# Designing a minibinder for a DUF6878 protein

The target is a DUF6878 domain-containing protein from Paracoccaceae.

Target sequence: MTIHLPGRAAPAPELPSELSRILAEQAEREAAEVALHARNKEVLFDGLRQVGIAHVLVSFDGSGDSGQIDSIEARSGLDARVTLPAAQITFAGIDWQSGAPTECRLTLEGAVEELVYDLLSDTHSGWQDNDGAYGEFCIDAHARTIHLEFNERFTSSELYTHDF

Starting binder: MRIFELLEELAEVLKDNPKMRELIREFIEFLKSKGGFSPENFIEIIEEFAEELSKKVPRKDVKKFAQLAKLVFKRVEEEERRR

Computed backbone of the complex, before any changes:
Amino acid sequence: MTIHLPGRAAPAPELPSELSRILAEQAEREAAEVALHARNKEVLFDGLRQVGIAHVLVSFDGSGDSGQIDSIEARSGLDARVTLPAAQITFAGIDWQSGAPTECRLTLEGAVEELVYDLLSDTHSGWQDNDGAYGEFCIDAHARTIHLEFNERFTSSELYTHDF
Amino acid sequence: MRIFELLEELAEVLKDNPKMRELIREFIEFLKSKGGFSPENFIEIIEEFAEELSKKVPRKDVKKFAQLAKLVFKRVEEEERRR
Repeated sequence: MTIHLPGRAAPAPELPSELSRILAEQAEREAAEVALHARNKEVLFDGLRQVGIAHVLVSFDGSGDSGQIDSIEARSGLDARVTLPAAQITFAGIDWQSGAPTECRLTLEGAVEELVYDLLSDTHSGWQDNDGAYGEFCIDAHARTIHLEFNERFTSSELYTHDF
Repeated sequence: MRIFELLEELAEVLKDNPKMRELIREFIEFLKSKGGFSPENFIEIIEEFAEELSKKVPRKDVKKFAQLAKLVFKRVEEEERRR
């Protein structure tokens, strides 16, 4: 009498080696980008201080399935509202096709916008989805800090029924 | 075709990232609508799809998608050279 074991439970899926390499390379590129964001943040603080800017307030609103900067307001070290000078700074980047290091010249305003969008993605990925969100960044060039106030919107509904 | 296979497999393993999985599956449908393509055409198709995504998806997610799609293509090209 021959006894056959019933079919074994399927083994847990294993990640194919090709997918493993793709995901590992993606994670490596993401880590490099995070490191670049940290460096570019410091470059922005230095650039703001060099032109006498102590604070920058950035308002944003993510309505209509797109994120948008509503305003950028700068204040000097004497707390006077000023226009951001047209000075330029250099952000470091990575060419996404080749992985090679790159540089991008940006006005201070452009650099502020770039950093704000990066921080929103890093902290509230998908902030433009659903009903969206709004808020404000406070960039303090002297304390070298960035504070974010983030307000997420939502939709609710109430049901009414009537019989006639 | 090998690129469709890798994209489908990638979508399956990204269960814990449903946004990226959805984008990859939308891209598979977009690829199917394009007809024949070449290595240079794949990059153009990725960039075209990414441009459409940028109208409704955050920049970081579009960038992550484009990087993944191009890495898949890179792996397919490498496999074909080894034959």

All structures and binding outcomes here are computed predictions of the interface, untested by experiment.

## The face of binder helix 4

The first design, L71P, is a poorer predicted binder than the start. Neither can be placed reliably on the target, so contacts offer no explanation, though proline may well distort helix 4.

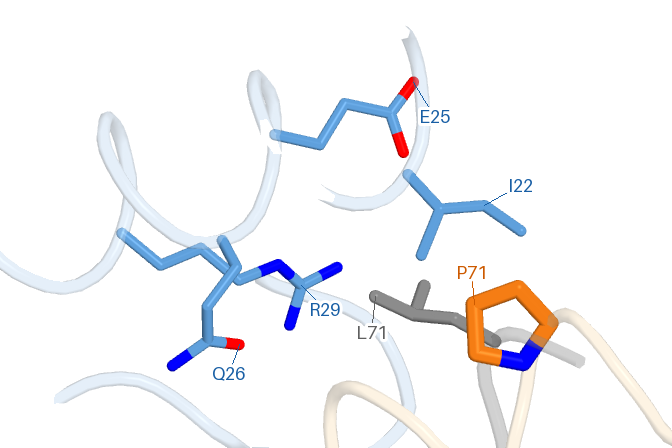
L71P near target I22, E25, Q26 and R29, with the old side chain gray, the new one orange and target residues blue. Dashes in these pictures mark polar contacts in a single prediction; a bond that most other predictions lack is treated as absent in the text.

With K70R/E79K, predicted binding is essentially unchanged. One helix 4 replacement keeps a positive charge and the other reverses a negative one, but the binding mode stays uncertain.

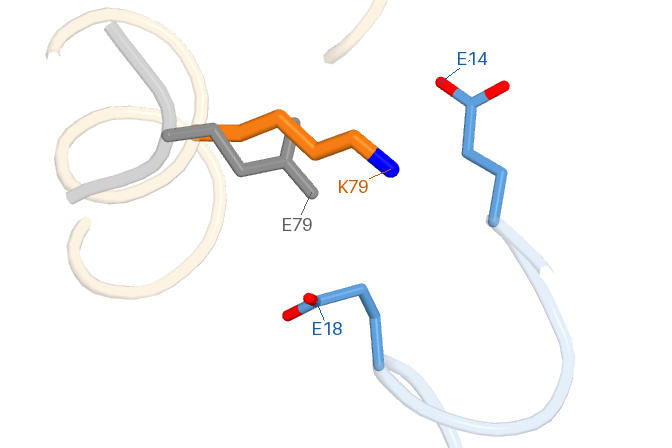
E79K with target E14 and E18.

L71K/R75D is expected to be a weaker binder. It puts charge at a hydrophobic position and reverses another charge one turn along. Without a dependable complex, neither effect can be traced.

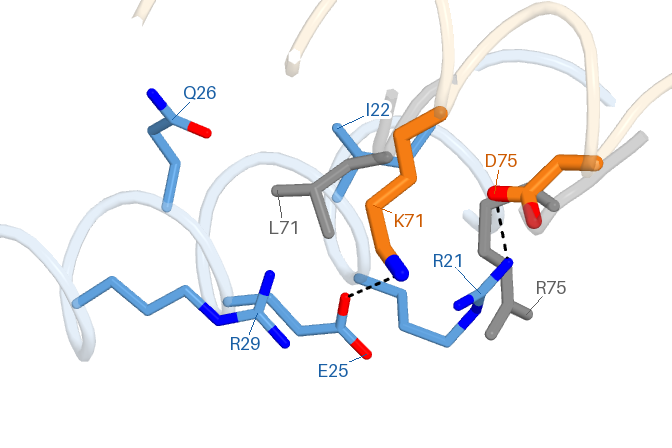
L71K/R75D with target R21, I22, E25, Q26 and R29.

L6F/K63T reduces predicted binding. Helix 1 gains an aromatic ring and helix 4 loses a positive charge, with the docking still unresolved. The start remains the running best.

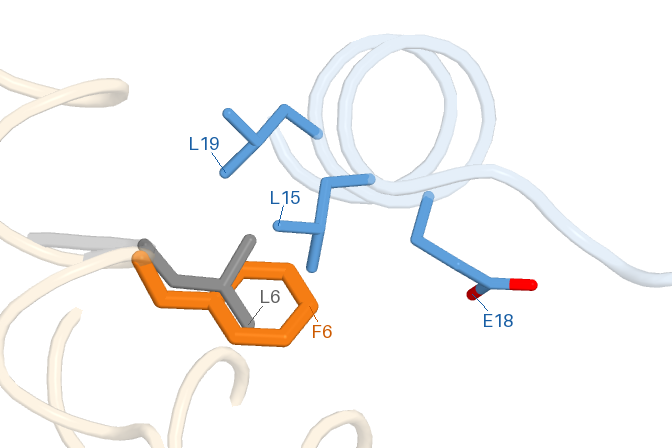
L6F near target L15, E18 and L19, with the old binder overlaid on the new pose.

Q67G is predicted to bind more tightly and becomes the running best. The binder now takes a defined position, with G67 of helix 4 just grazing target Q26. Glycine usually destabilizes a helix, so the likely benefit is room: removing the side chain may let the two surfaces meet.

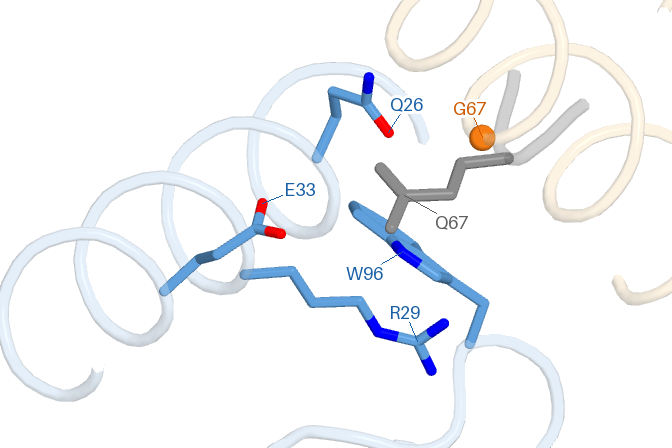
Q67G with target Q26, R29, E33 and W96.

Adding R75S gives a poorer predicted binder. Binder R75 sits near the like charge of target R21, but also lies against that residue and target I22. Serine removes the repulsion, yet the placement becomes uncertain again, suggesting that arginine's packing is worth more than its charge costs.

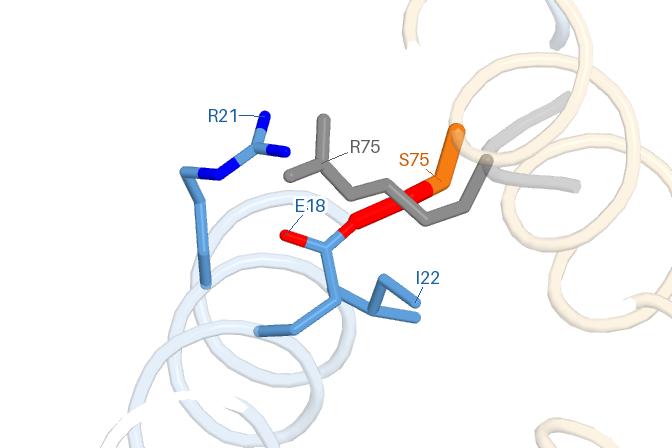
R75S with target E18, R21 and I22.

R21S/R75T leaves predicted binding about the same and is not kept. Binder position 21, in helix 2, has no lasting target contact either way. T75 rests against target E18 instead of R21 and I22, while binder K64 trades a backbone hydrogen bond to target Q26 for a salt bridge with target E30. Threonine's methyl group may supply packing that serine cannot.

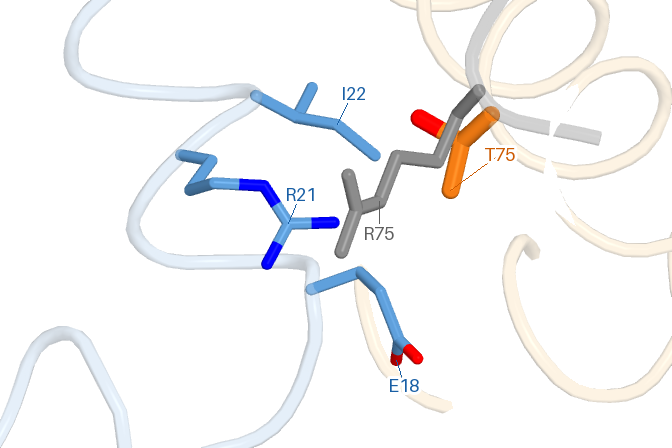
R75T with target E18, R21 and I22.

## Along the target helix from E18 to E33

E9L/K55Q is predicted to bind more weakly. The binder shifts, and position 9 in helix 1 moves from target L19 to P16, while loop position 55 stays out of contact. New contacts form with target D118, Q128 and D129, but binder L71 leaves target Q26 and binder K74 loses its salt bridge to target E25. Those helix 4 contacts may matter more than the gains.

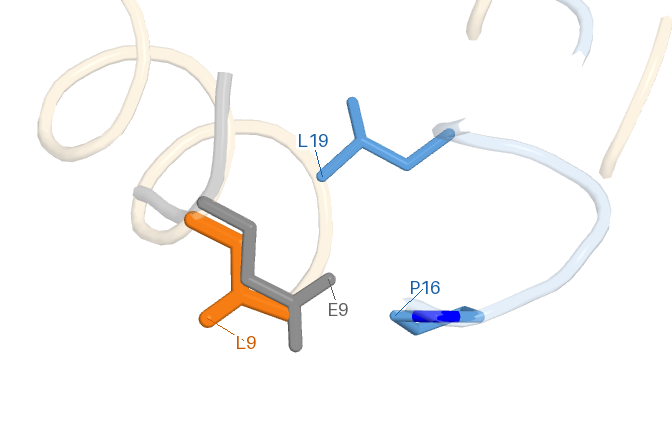
E9L near target P16 and L19, with the old binder overlaid on the new pose.

For I43A/E79V, predicted binding is sharply reduced. Binder I43, in helix 3, has no persistent target contact, and E79 lies unfavorably near target E18, so the contacts do not explain why the design loses its defined placement. Shrinking I43 might loosen the binder's own fold, but the two replacements cannot be separated.

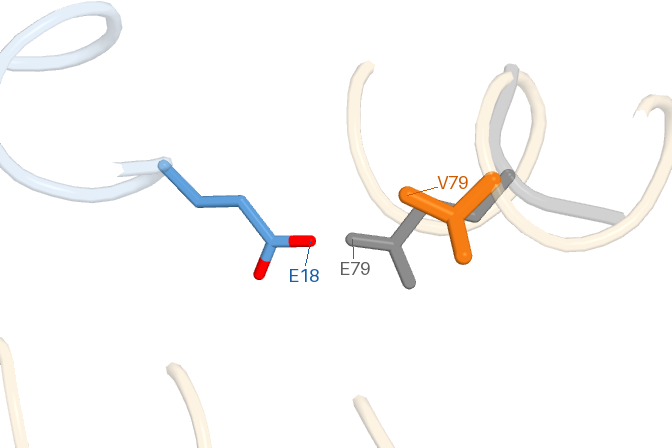
E79V near target E18, with the variant overlaid on the earlier design's pose.

L68F/R83N is expected to be a stronger binder, and both replacements join Q67G in the running best. Binder L68 reaches only target Q26, whereas F68 covers target I22, L23 and Q26 and makes a backbone hydrogen bond to Q26. Binder K64 gains a salt bridge with target E30 and K74 a hydrogen bond to the backbone of target Q97, although binder L10 leaves target L23. Terminal position 83 stays off the target, so the larger ring on a hydrophobic patch is the likelier cause, though it is not tested alone.

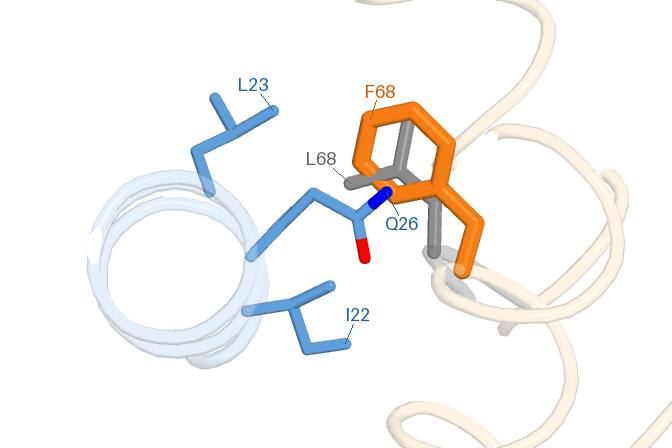
L68F with target I22, L23 and Q26.

## The target's W96–Q97 loop and the neighboring helix

K70A/R75V improves predicted binding and is carried forward. Binder K70 only skims target W96 and Q97, while the smaller A70 settles against both. V75 gives up a salt bridge to target E25, but escapes repulsion from target R21 and packs against target E18 and I22. Binder R2 now pairs with target E18, and I46 and E47 reach target W96, although backbone hydrogen bonds to target Q26 and Q97 are lost. Together, the compact nonpolar side chains seem to allow a closer fit.

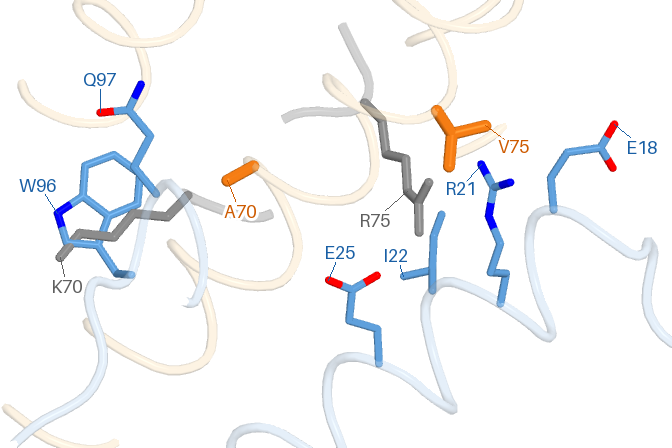
K70A/R75V with target E18, R21, I22, E25, W96 and Q97.

E52K/A66I is a better predicted binder and becomes the running best. Binder position 52, in helix 3, makes no stable target contact. On helix 4, A66 touches only target W96, while I66 spans W96 and Q97, plausibly filling spare space. Binder E47 gains a hydrogen bond to target Q97 as helix 3 gives up some packing on this loop.

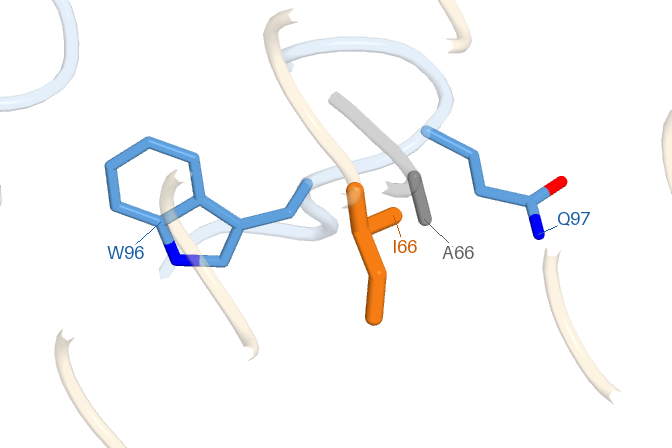
A66I with target W96 and Q97.

Predicted binding is reduced by L6F/K56L. Binder L6 lies against hydrophobic target I22, whereas F6 meets charged target E18, probably a poorer match. Binder loop position 56 loses its faint contact with target S125, and binder K60 comes away from target D122. Either replacement could be responsible.

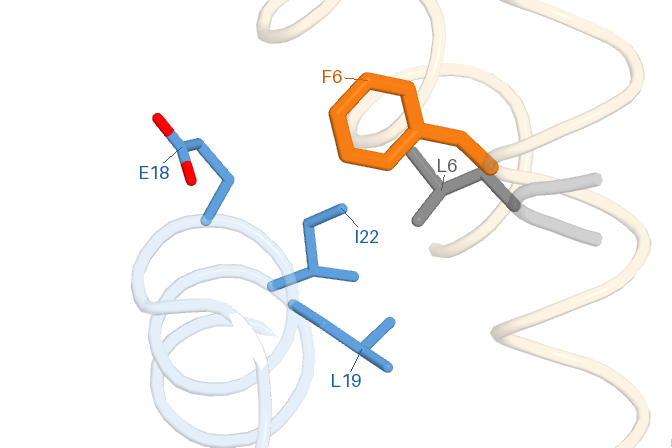
L6F with target E18, L19 and I22.

K63F is expected to be a much weaker binder. On helix 4, K63 forms a salt bridge with target E33 and leans against target W96. Phenylalanine does neither, merely resting on E33. Helix 3 gains some packing, but the binder's E47 hydrogen bond to target Q97, R59 salt bridge to target E114 and V13 contact with target L19 disappear. This site appears to need lysine's charged tip and long, flexible stem, which the earlier threonine also lacks.

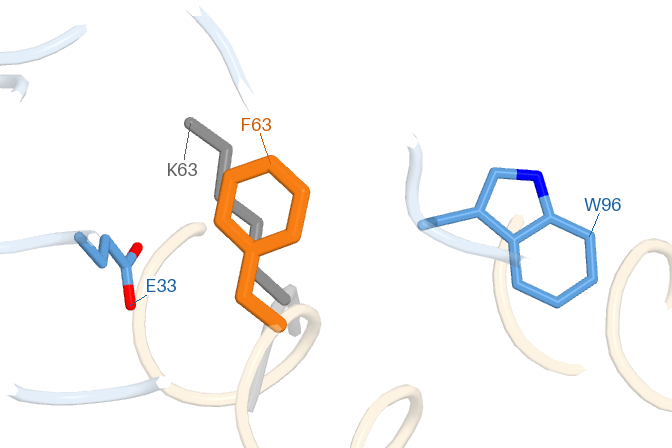
K63F with target E33 and W96.

## Binder helices 1 and 3

L6D/E9L is predicted to bind far more weakly. Binder L9 packs against target L15, P16 and L19, where E9 makes only glancing contact, but D6 loses target I22 and hardly reaches L19. The salt bridge from binder K63 to target E33 also breaks. A short, charged residue probably suits hydrophobic position 6 poorly, although E9L may share the blame.

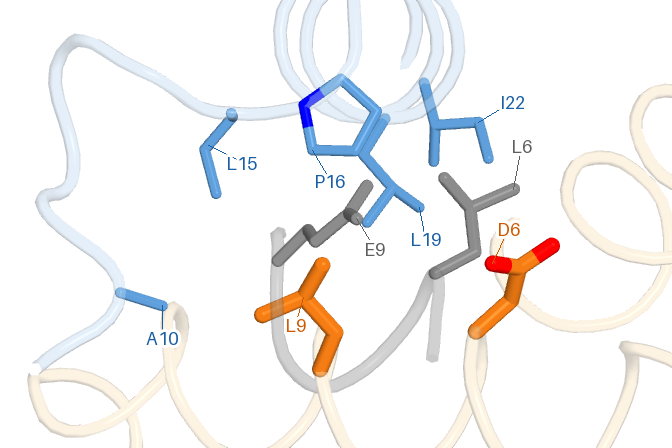
L6D/E9L with target L15, P16, L19 and I22.

With K19I/I43P, predicted binding is improved, and both replacements are kept. Binder position 19, in helix 2, remains off the interface. I43 only brushes target Q97, whereas P43 makes a backbone hydrogen bond to it and binder I46 packs alongside. Binder K55 also gains a backbone-to-backbone hydrogen bond with target G126 and contact with target Q128. Proline is often tolerated near the start of a helix, and here it may reposition the backbone of helix 3.

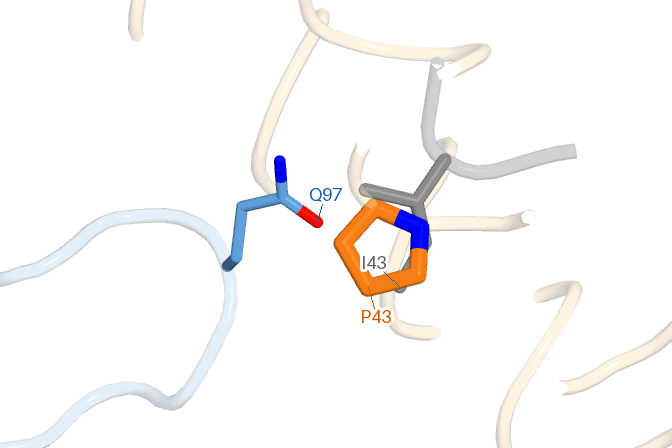
I43P with target Q97.

## The whole interface

The best design overall carries K19I/I43P/E52K/A66I/Q67G/L68F/K70A/R75V/R83N. It has a confidently modelled interface and is predicted to bind far more tightly than the start.

Final binder: MRIFELLEELAEVLKDNPIMRELIREFIEFLKSKGGFSPENFPEIIEEFAEKLSKKVPRKDVKKFIGFAALVFKVVEEEERRN

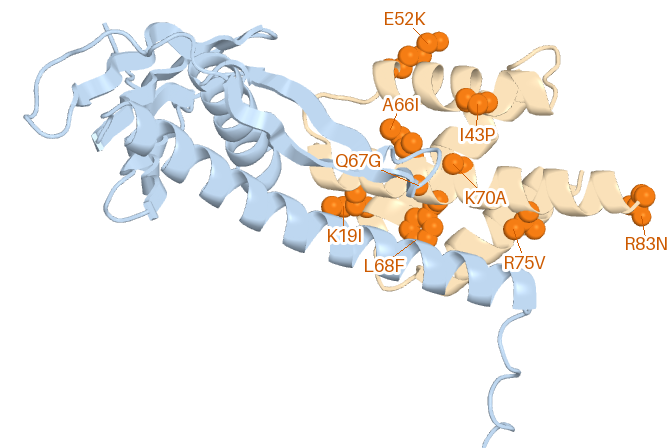
The final complex, with the target pale blue, the binder pale orange and side chains that differ from the start as orange spheres.

The predictions favor an interface carried by binder helix 4, with nonpolar F68, L71 and V75 gathered around target I22. From helix 1, L6, L10 and V13 help cover target L19, I22 and L23. Size matters locally: glycine is favored at binder position 67, while the better designs set a small A70 and a larger I66 against the target's W96–Q97 loop, supported by hydrogen bonds from binder P43 and E47.

Around this core, the predictions favor complementary charges, most clearly binder K63 with target E33. Binder R59 likewise pairs with target E114 and D118, R2 with target E18, K74 with target E25, and E78 with target R21.

The clearest things to avoid in the binder are proline at 71, phenylalanine at 63 and serine at 75. On the less direct evidence of paired replacements, the predictions also disfavor phenylalanine or aspartate at 6 and leucine at 9.